We start with an antibody Fv against HisH, a subunit of imidazole glycerol phosphate synthase from Ferrithrix thermotolerans.

The target: MTALRQSGFDRVIHELRESSVPILGICVGMQMLFEYSSESGGHEGLGLIPGQVRRLEGSRRLPQMQWNQLELVEEAGDLYRGVESKAWVYFVHSYAVPSSDYATAYSFYGQRFVASIQSGRIFGTQYHPEKSSRAGIELLSNFVSYAKGSRR

The starting design: VH: QVQLVESGGGVVQPGRSLRLSCAASGFTFKRVRDHWVRQAPGKGLEWVALISYDGESKYYADSVKGRFTISRDNSKNTVYLQVNTLRAEDTALYYCARQVIHPGGSPYLKADYWGQGTLVTVSS VL: QSVLTQPPSVSAAPGQMVTISCSGSSSNSLLHYVSWYQHLPGTAPKLLIYDSNQRPSGIPDRFSGSKSGTSVTLGITGLQTGDEADYYCGTTEGGPSRGVFGGGTKLTVL

This is the structural model for those sequences.
Amino acid sequence: MTALRQSGFDRVIHELRESSVPILGICVGMQMLFEYSSESGGHEGLGLIPGQVRRLEGSRRLPQMQWNQLELVEEAGDLYRGVESKAWVYFVHSYAVPSSDYATAYSFYGQRFVASIQSGRIFGTQYHPEKSSRAGIELLSNFVSYAKGSRR
Amino acid sequence: QVQLVESGGGVVQPGRSLRLSCAASGFTFKRVRDHWVRQAPGKGLEWVALISYDGESKYYADSVKGRFTISRDNSKNTVYLQVNTLRAEDTALYYCARQVIHPGGSPYLKADYWGQGTLVTVSS
Amino acid sequence: QSVLTQPPSVSAAPGQMVTISCSGSSSNSLLHYVSWYQHLPGTAPKLLIYDSNQRPSGIPDRFSGSKSGTSVTLGITGLQTGDEADYYCGTTEGGPSRGVFGGGTKLTVL
């Protein structure tokens, strides 16, 4: 976050939320949306979404580098239209958010963790939709559709 | 129909403790964030604490951090505020407030529902 | 100490309009989504506006919210004697996790 704030990137993200432009953070991009990460001795995030990023636990090999199933929450939000509730997506990470009020999906790798979030126009995925085949393409299509509707 | 009812207030001496409760009923929402907000006599509203839906995240105003603990028991639809090491400035009417969570909603303060409050008086 | 500044009081006659401002300090990098509350003494506070300009179901359209720069405004038109109350803006400090309220504005309907 210090390097991010020095670069002015966090100001741009803040201004985008104010302008009502939708944002999708992927993997580290999602993690930066939260308040804090314990990675590398700890860093403040952008603080757009409540929560903290922590190292995955549960005696599993890290990083997780695999396809894994989503578990969509009941109100999964705008990104999951037409996406199966147990879709397979690709993960590569050692850190995650254990829980969030704004989670739209969870997954499990030694522990349950937040796979995606939505808070208003701010979206994030821990997985890589660009590497997640049909489910990933559908999610990205839904985001583009949401972004087009938002201009109205 | 939907209701938040606070209890556990009273008159206590400085340095003592109370446990405030907020019982929720009539709600059908799956996810909420719950707040405690207080109002001292002749003063405005002061935000005190927040607890996440699953109880895993807790946040406090600086004025109470280290002395107050928020918690929840979702099986009883109840939120608690343990108020320790009470001081005269903690004298206030304590409200429970509930924020309904949706993916389309912002994460900023939005207290949708309020209780009527429970009075805490700290007096020697 | 509130980081949100409101005028201590405003007044107007029945049928007129008033505006109540809520402004943050320059140190509030995320001061942009504000909620407004009406507080009649002896009752619970009531949400009037959220996300700066959104009105909950059941709130009359004579209550409105708007935003300009770092300042947010509650507008009340067609004032009624029942609107006499304290009004608070609220948001979060430095992020979505810590709440803060303005100092409150007493509205008197003369």

Everything here, structures and outcomes alike, is predicted, and no binding measurements are involved. Numbering runs sequentially along each chain. Binder residues carry VH or VL, and unlabelled residues are the target's.

CDR-H3 lies across Tyr102, Gln118 and Pro50, hydrogen-bonding through its backbone to Ser119 and Gly120. CDR-H1 and CDR-H2 gather around Asp101, while VH Lys30 pairs with Glu74. VH Tyr59 and VL Ser97 both hydrogen-bond to Glu35, and CDR-L1 meets the helix bearing His14.

## VH G104D

Our first candidate, VH G104D, is strongly disfavored by the calculation. The glycine only grazes Gln118 and Gly120, yet with aspartate no reliable pose emerges. The loop may need glycine's flexibility, or lack room for a charged side chain.

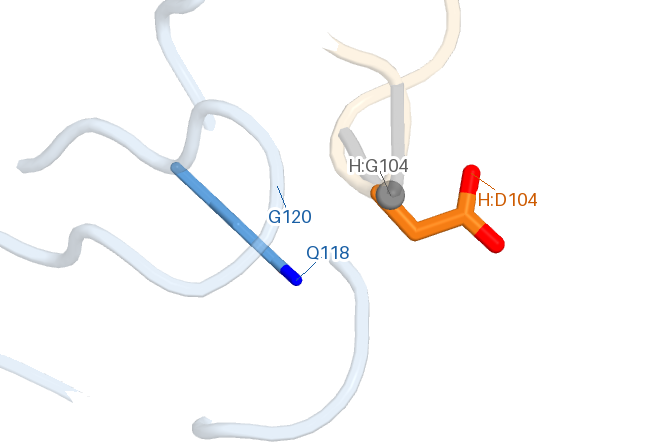
VH G104D beside Gln118 and Gly120, with the old side chain gray, the new one orange and target residues blue. Dashes in these pictures mark polar contacts in a single prediction; the text goes by what most predictions agree on, which may be fewer bonds.

## VH P103L

With VH P103L, predicted binding is stronger. Proline rests against Glu75, Gly77 and Gln118. Leucine keeps Gln118 and the backbone hydrogen bond to Gly120, but trades the other contacts for Tyr102 and Thr104, which plausibly suit its greasy side chain. VH Arg31 also gains a hydrogen bond to the Glu75 backbone. We carry this substitution forward.

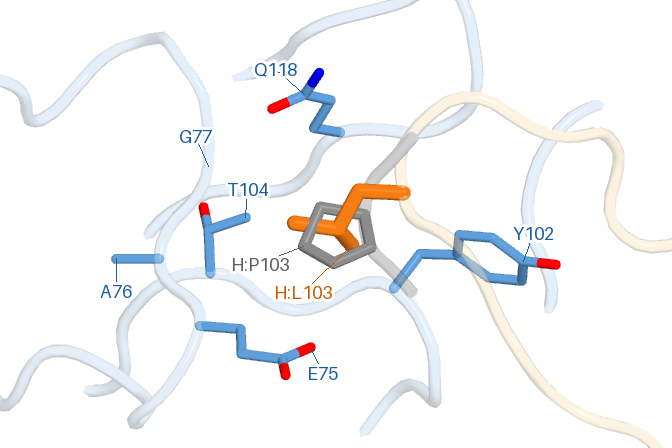
VH P103L among Glu75, Gly77, Tyr102, Thr104 and Gln118.

## VL S97H

VL S97H makes a much poorer predicted binder. Serine hydrogen-bonds to Glu35, whereas histidine merely leans on it, and the VH Ser106 backbone loses its bond to Tyr102. A small hydroxyl seems to fit where a ring does not.

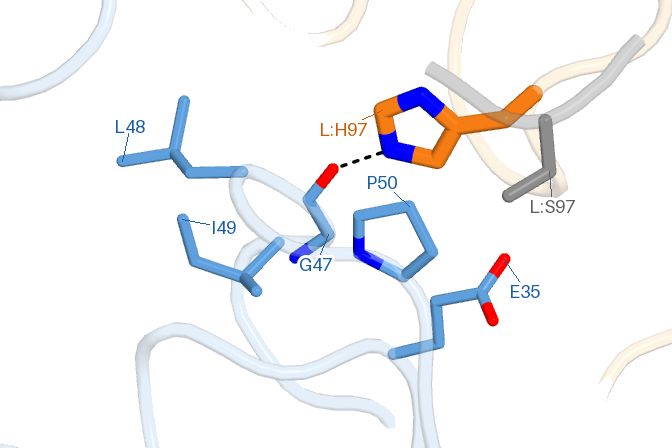
VL S97H near Glu35 and Pro50, with the old binder laid onto the new pose.

## VH K30Y and VL G94L

Together, VH K30Y and VL G94L leave predicted binding about the same. Tyrosine gives up the lysine's salt bridge with Glu74 and lies against Val73 and Glu74. The leucine, like the glycine before it, hardly reaches Glu35. The salt bridge may be replaceable, though the pair could hide offsetting effects. We keep neither.

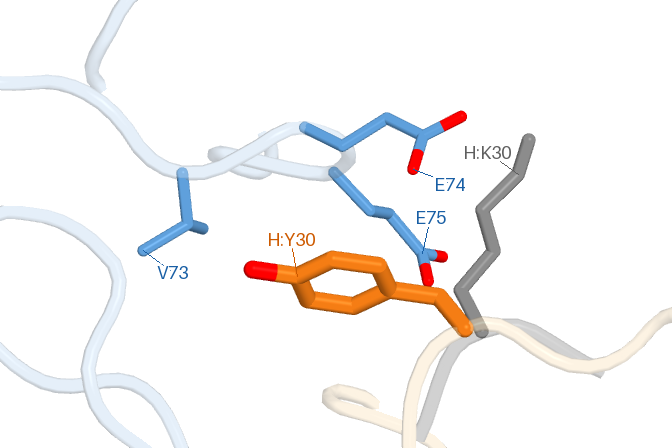
VH K30Y beside Val73, Glu74 and Glu75.

## VH Y108L

The calculation disfavors VH Y108L. In the best design so far, this tyrosine only brushes Arg17 and Gly47, and leucine makes no lasting contact. The VH Ser106 backbone again loses its bond to Tyr102, so the ring may help support the loop.

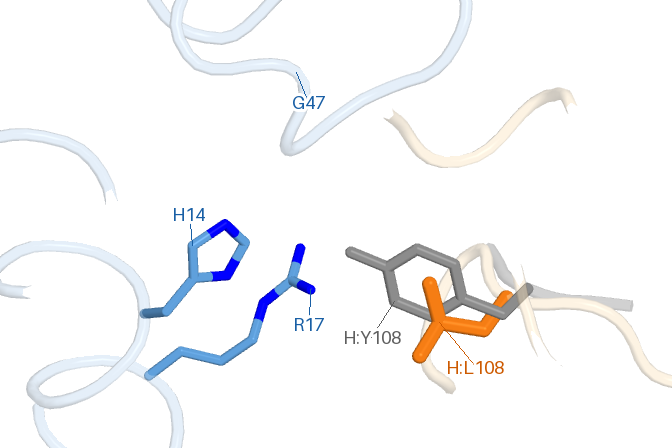
VH Y108L near His14, Arg17 and Gly47.

## VH P107I

Predicted binding is far weaker with VH P107I. Proline nestles against Arg17, Pro50 and Tyr102, but the isoleucine candidate has no dependable pose. Both residues are nonpolar, so proline's compact shape or backbone restraint probably matters.

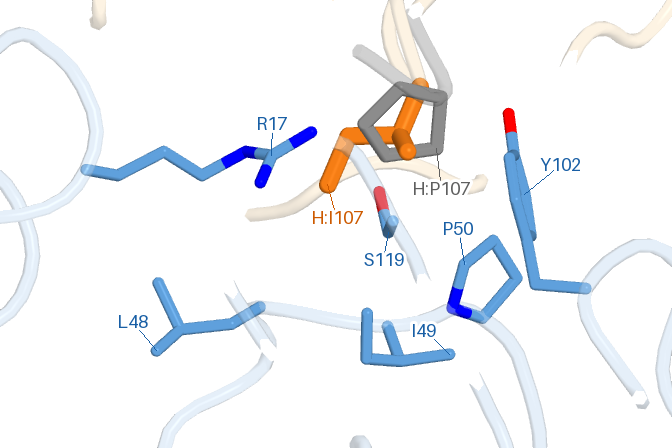
VH P107I with Arg17, Pro50 and Tyr102.

## VH G105P

Next comes VH G105P, a far poorer predicted binder. The glycine backbone hydrogen-bonds to Ser119 and Gly120, and with proline the complex cannot be placed with confidence. Proline lacks an amide hydrogen and restricts the backbone, either of which could spoil that arrangement.

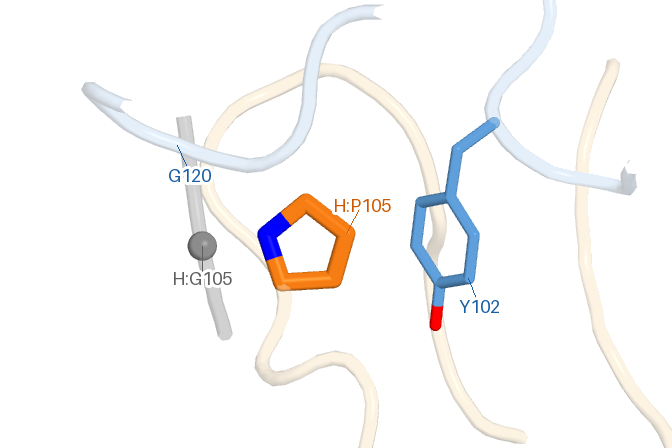
VH G105P near Tyr102 and Gly120.

## VH Y53S

VH Y53S is favored by the calculation. Tyrosine bonds to Asp101 through its backbone; serine keeps that bond and adds one from its hydroxyl. VL Leu30 now touches His14, although VH Arg33 loses its salt bridge with Asp101. A small donor may suit this carboxylate better than a bulky ring. The serine joins VH Leu103 in the best design so far.

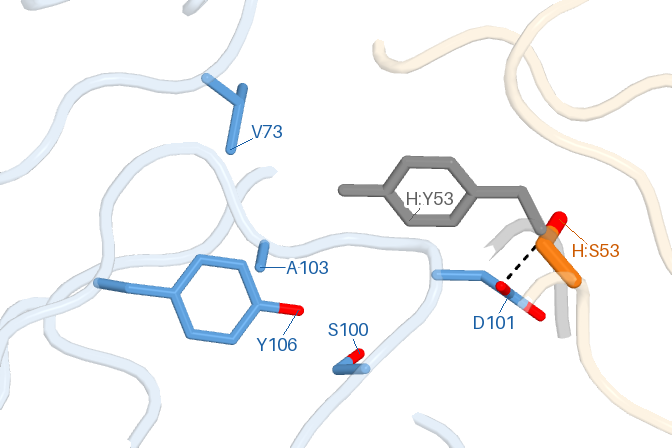
VH Y53S near Ser100, Asp101 and Ala103.

## VH R31Y and VL Y33E

Combining VH R31Y with VL Y33E makes predicted binding much weaker. The arginine hydrogen-bonds to the backbones of Asp101 and Ala103, while the original VL tyrosine lies against Arg17 and bonds to its backbone. No trustworthy pose remains, and we cannot say which substitution is responsible.

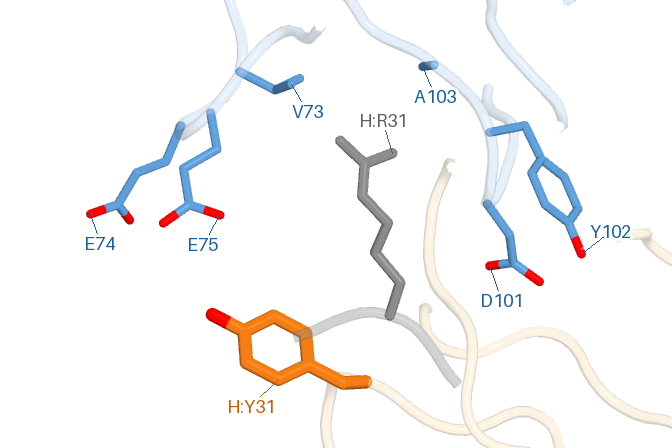
VH R31Y near Glu75, Asp101 and Ala103.

## VH D54Q and VH Y59A

The pair VH D54Q and VH Y59A is heavily disfavored by the calculation. Aspartate's hydrogen bond to Ser99 and tyrosine's to Glu35 both vanish, and neither replacement holds a contact. VH Glu56 also comes near the like-charged Asp101, and contacts with Arg17 are lost. The cost cannot be divided between the substitutions.

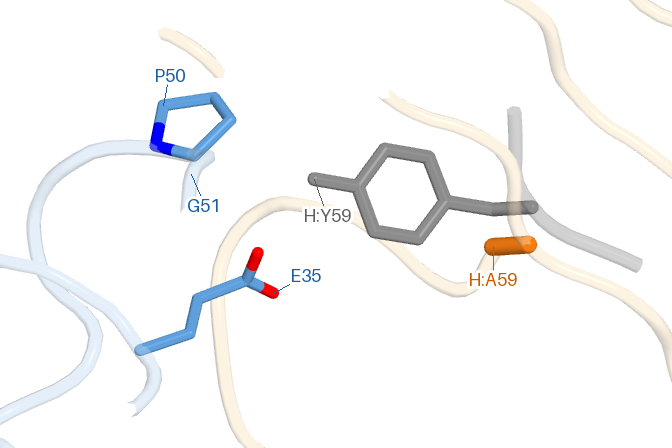
VH Y59A near Glu35, Pro50 and Gly51.

## VH L103P

VH L103P, which restores the starting residue, gives weaker predicted binding. Proline returns to Glu75 and Gly77, abandoning Tyr102 and Thr104. The preference for leucine therefore holds with VH Ser53 present.

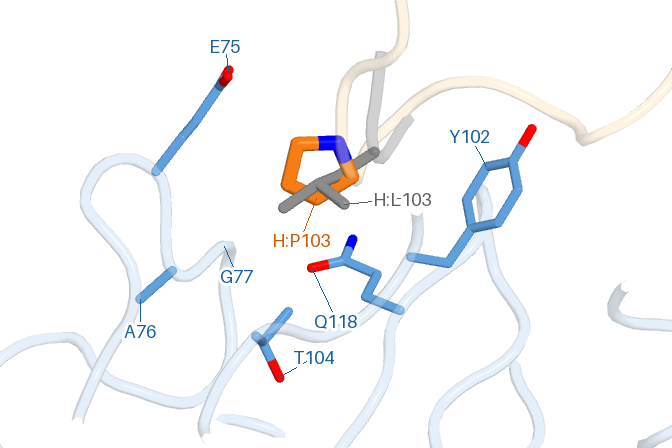
VH L103P among Glu75, Gly77, Tyr102, Thr104 and Gln118.

## VL S97R

With VL S97R we get a much poorer predicted binder. Arginine might in principle replace serine's hydrogen bond to Glu35 with a salt bridge, but no convincing pose appears. Taken with the histidine result, this suggests that size matters more here than complementary charge.

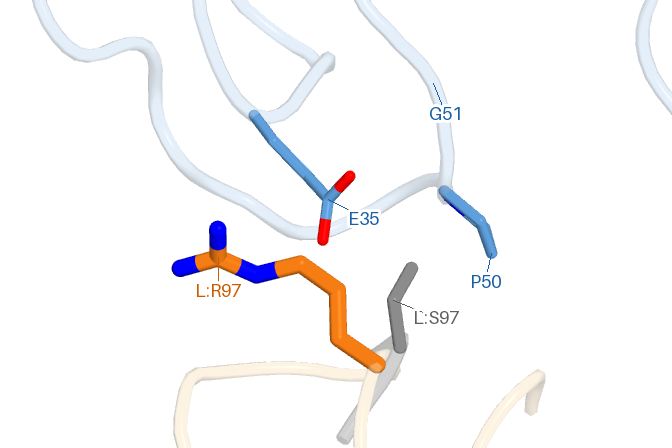
VL S97R near Glu35, Pro50 and Gly51.

## VH L103Q

The calculation strongly disfavors VH L103Q. Glutamine retains the Gln118 contact and the Gly120 backbone bond, and even adds a hydrogen bond to the Ala103 backbone. However, leucine's contacts with Tyr102 and Thr104 disappear. Proline lacks those too and costs less, so placing a polar amide here may carry its own penalty.

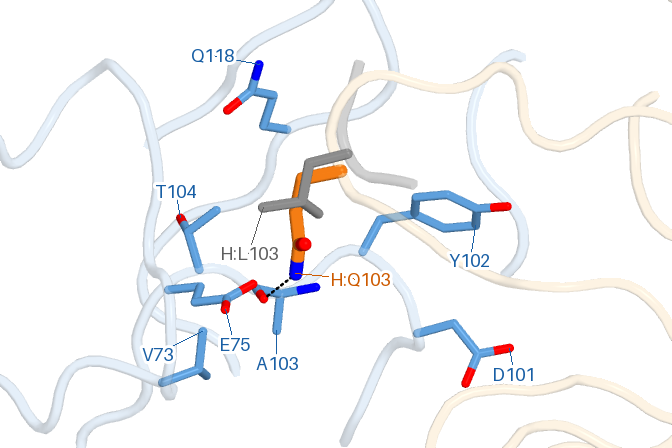
VH L103Q among Tyr102, Ala103, Thr104 and Gln118.

## VH I101V and VL L31Y

VH I101V with VL L31Y yields a better predicted binder. Valine keeps isoleucine's contact with Tyr102 and adds Asp101. Where leucine only skims His14, tyrosine lies along Asp10, Arg11 and His14, hydrogen-bonding to Arg11 and, through its backbone, to His14. VL His32 and VL Tyr33 gain bonds to Asp10 and Glu18 respectively, while VH Ser53 loses its side-chain bond. Broader coverage of the helix may help, but neither substitution is tested alone. Both go forward.

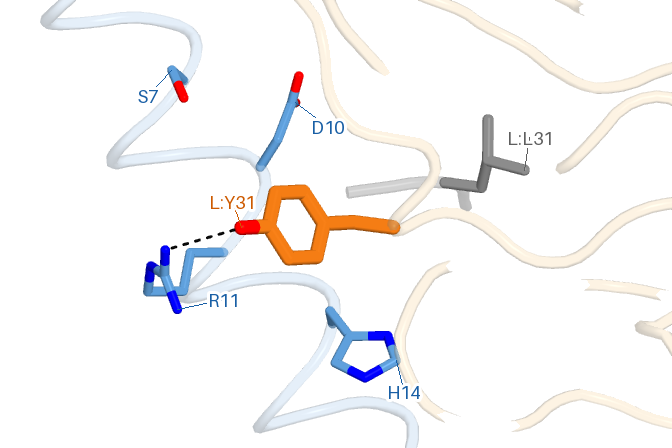
VL L31Y beside Asp10, Arg11 and His14.

## VL Y31W

Predicted binding is essentially unchanged by VL Y31W. Tryptophan gives up tyrosine's contacts apart from a faint touch on His14, and VL His32 loses its bond to Asp10. The contacts do not explain this tie, which cautions against crediting the previous gain to tyrosine's bonds. The tyrosine stays.

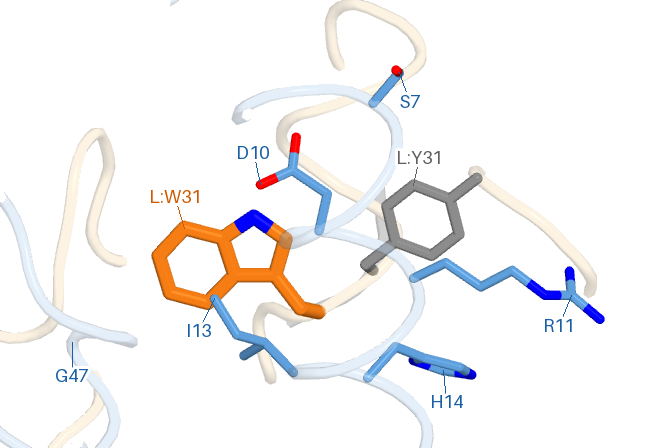
VL Y31W near Asp10, Arg11 and His14.

## The design and its target

The best design overall carries VH Y53S, VH I101V, VH P103L and VL L31Y. Its predicted binding is far stronger than the starting design's, and its interface is modelled with confidence.

Its sequence: VH: QVQLVESGGGVVQPGRSLRLSCAASGFTFKRVRDHWVRQAPGKGLEWVALISSDGESKYYADSVKGRFTISRDNSKNTVYLQVNTLRAEDTALYYCARQVVHLGGSPYLKADYWGQGTLVTVSS VL: QSVLTQPPSVSAAPGQMVTISCSGSSSNSLYHYVSWYQHLPGTAPKLLIYDSNQRPSGIPDRFSGSKSGTSVTLGITGLQTGDEADYYCGTTEGGPSRGVFGGGTKLTVL

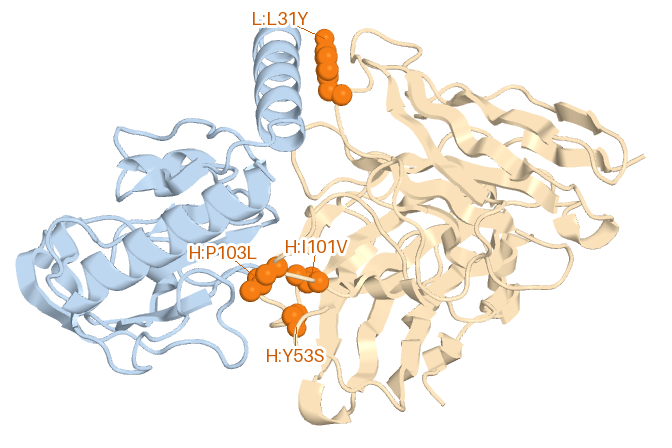
The whole final complex, with the target pale blue, the binder pale orange and side chains that differ from the start as orange spheres.

So what does this target want? The predictions favor a CDR-H3 that fits closely around Tyr102 and Gly120. That means nonpolar leucine at VH 103, glycines at VH 104 and 105, proline at VH 107 and tyrosine at VH 108. They also favor small hydroxyl side chains at VH 53, beside Asp101, and at VL 97, beside Glu35.

The evidence is less direct elsewhere. Valine at VH 101 is favored jointly with tyrosine at VL 31, where tryptophan serves about as well. The hydrogen-bonding residues VH Arg31, VH Asp54, VH Tyr59 and VL Tyr33 look worth keeping, though they are only tested in pairs.

The predictions argue against bulk at VL 97, a polar amide at VH 103, and replacing the glycines or proline at the tip of CDR-H3. On this surface, they suggest that a possible salt bridge or extra hydrogen bond is worth little unless the side chain also fits.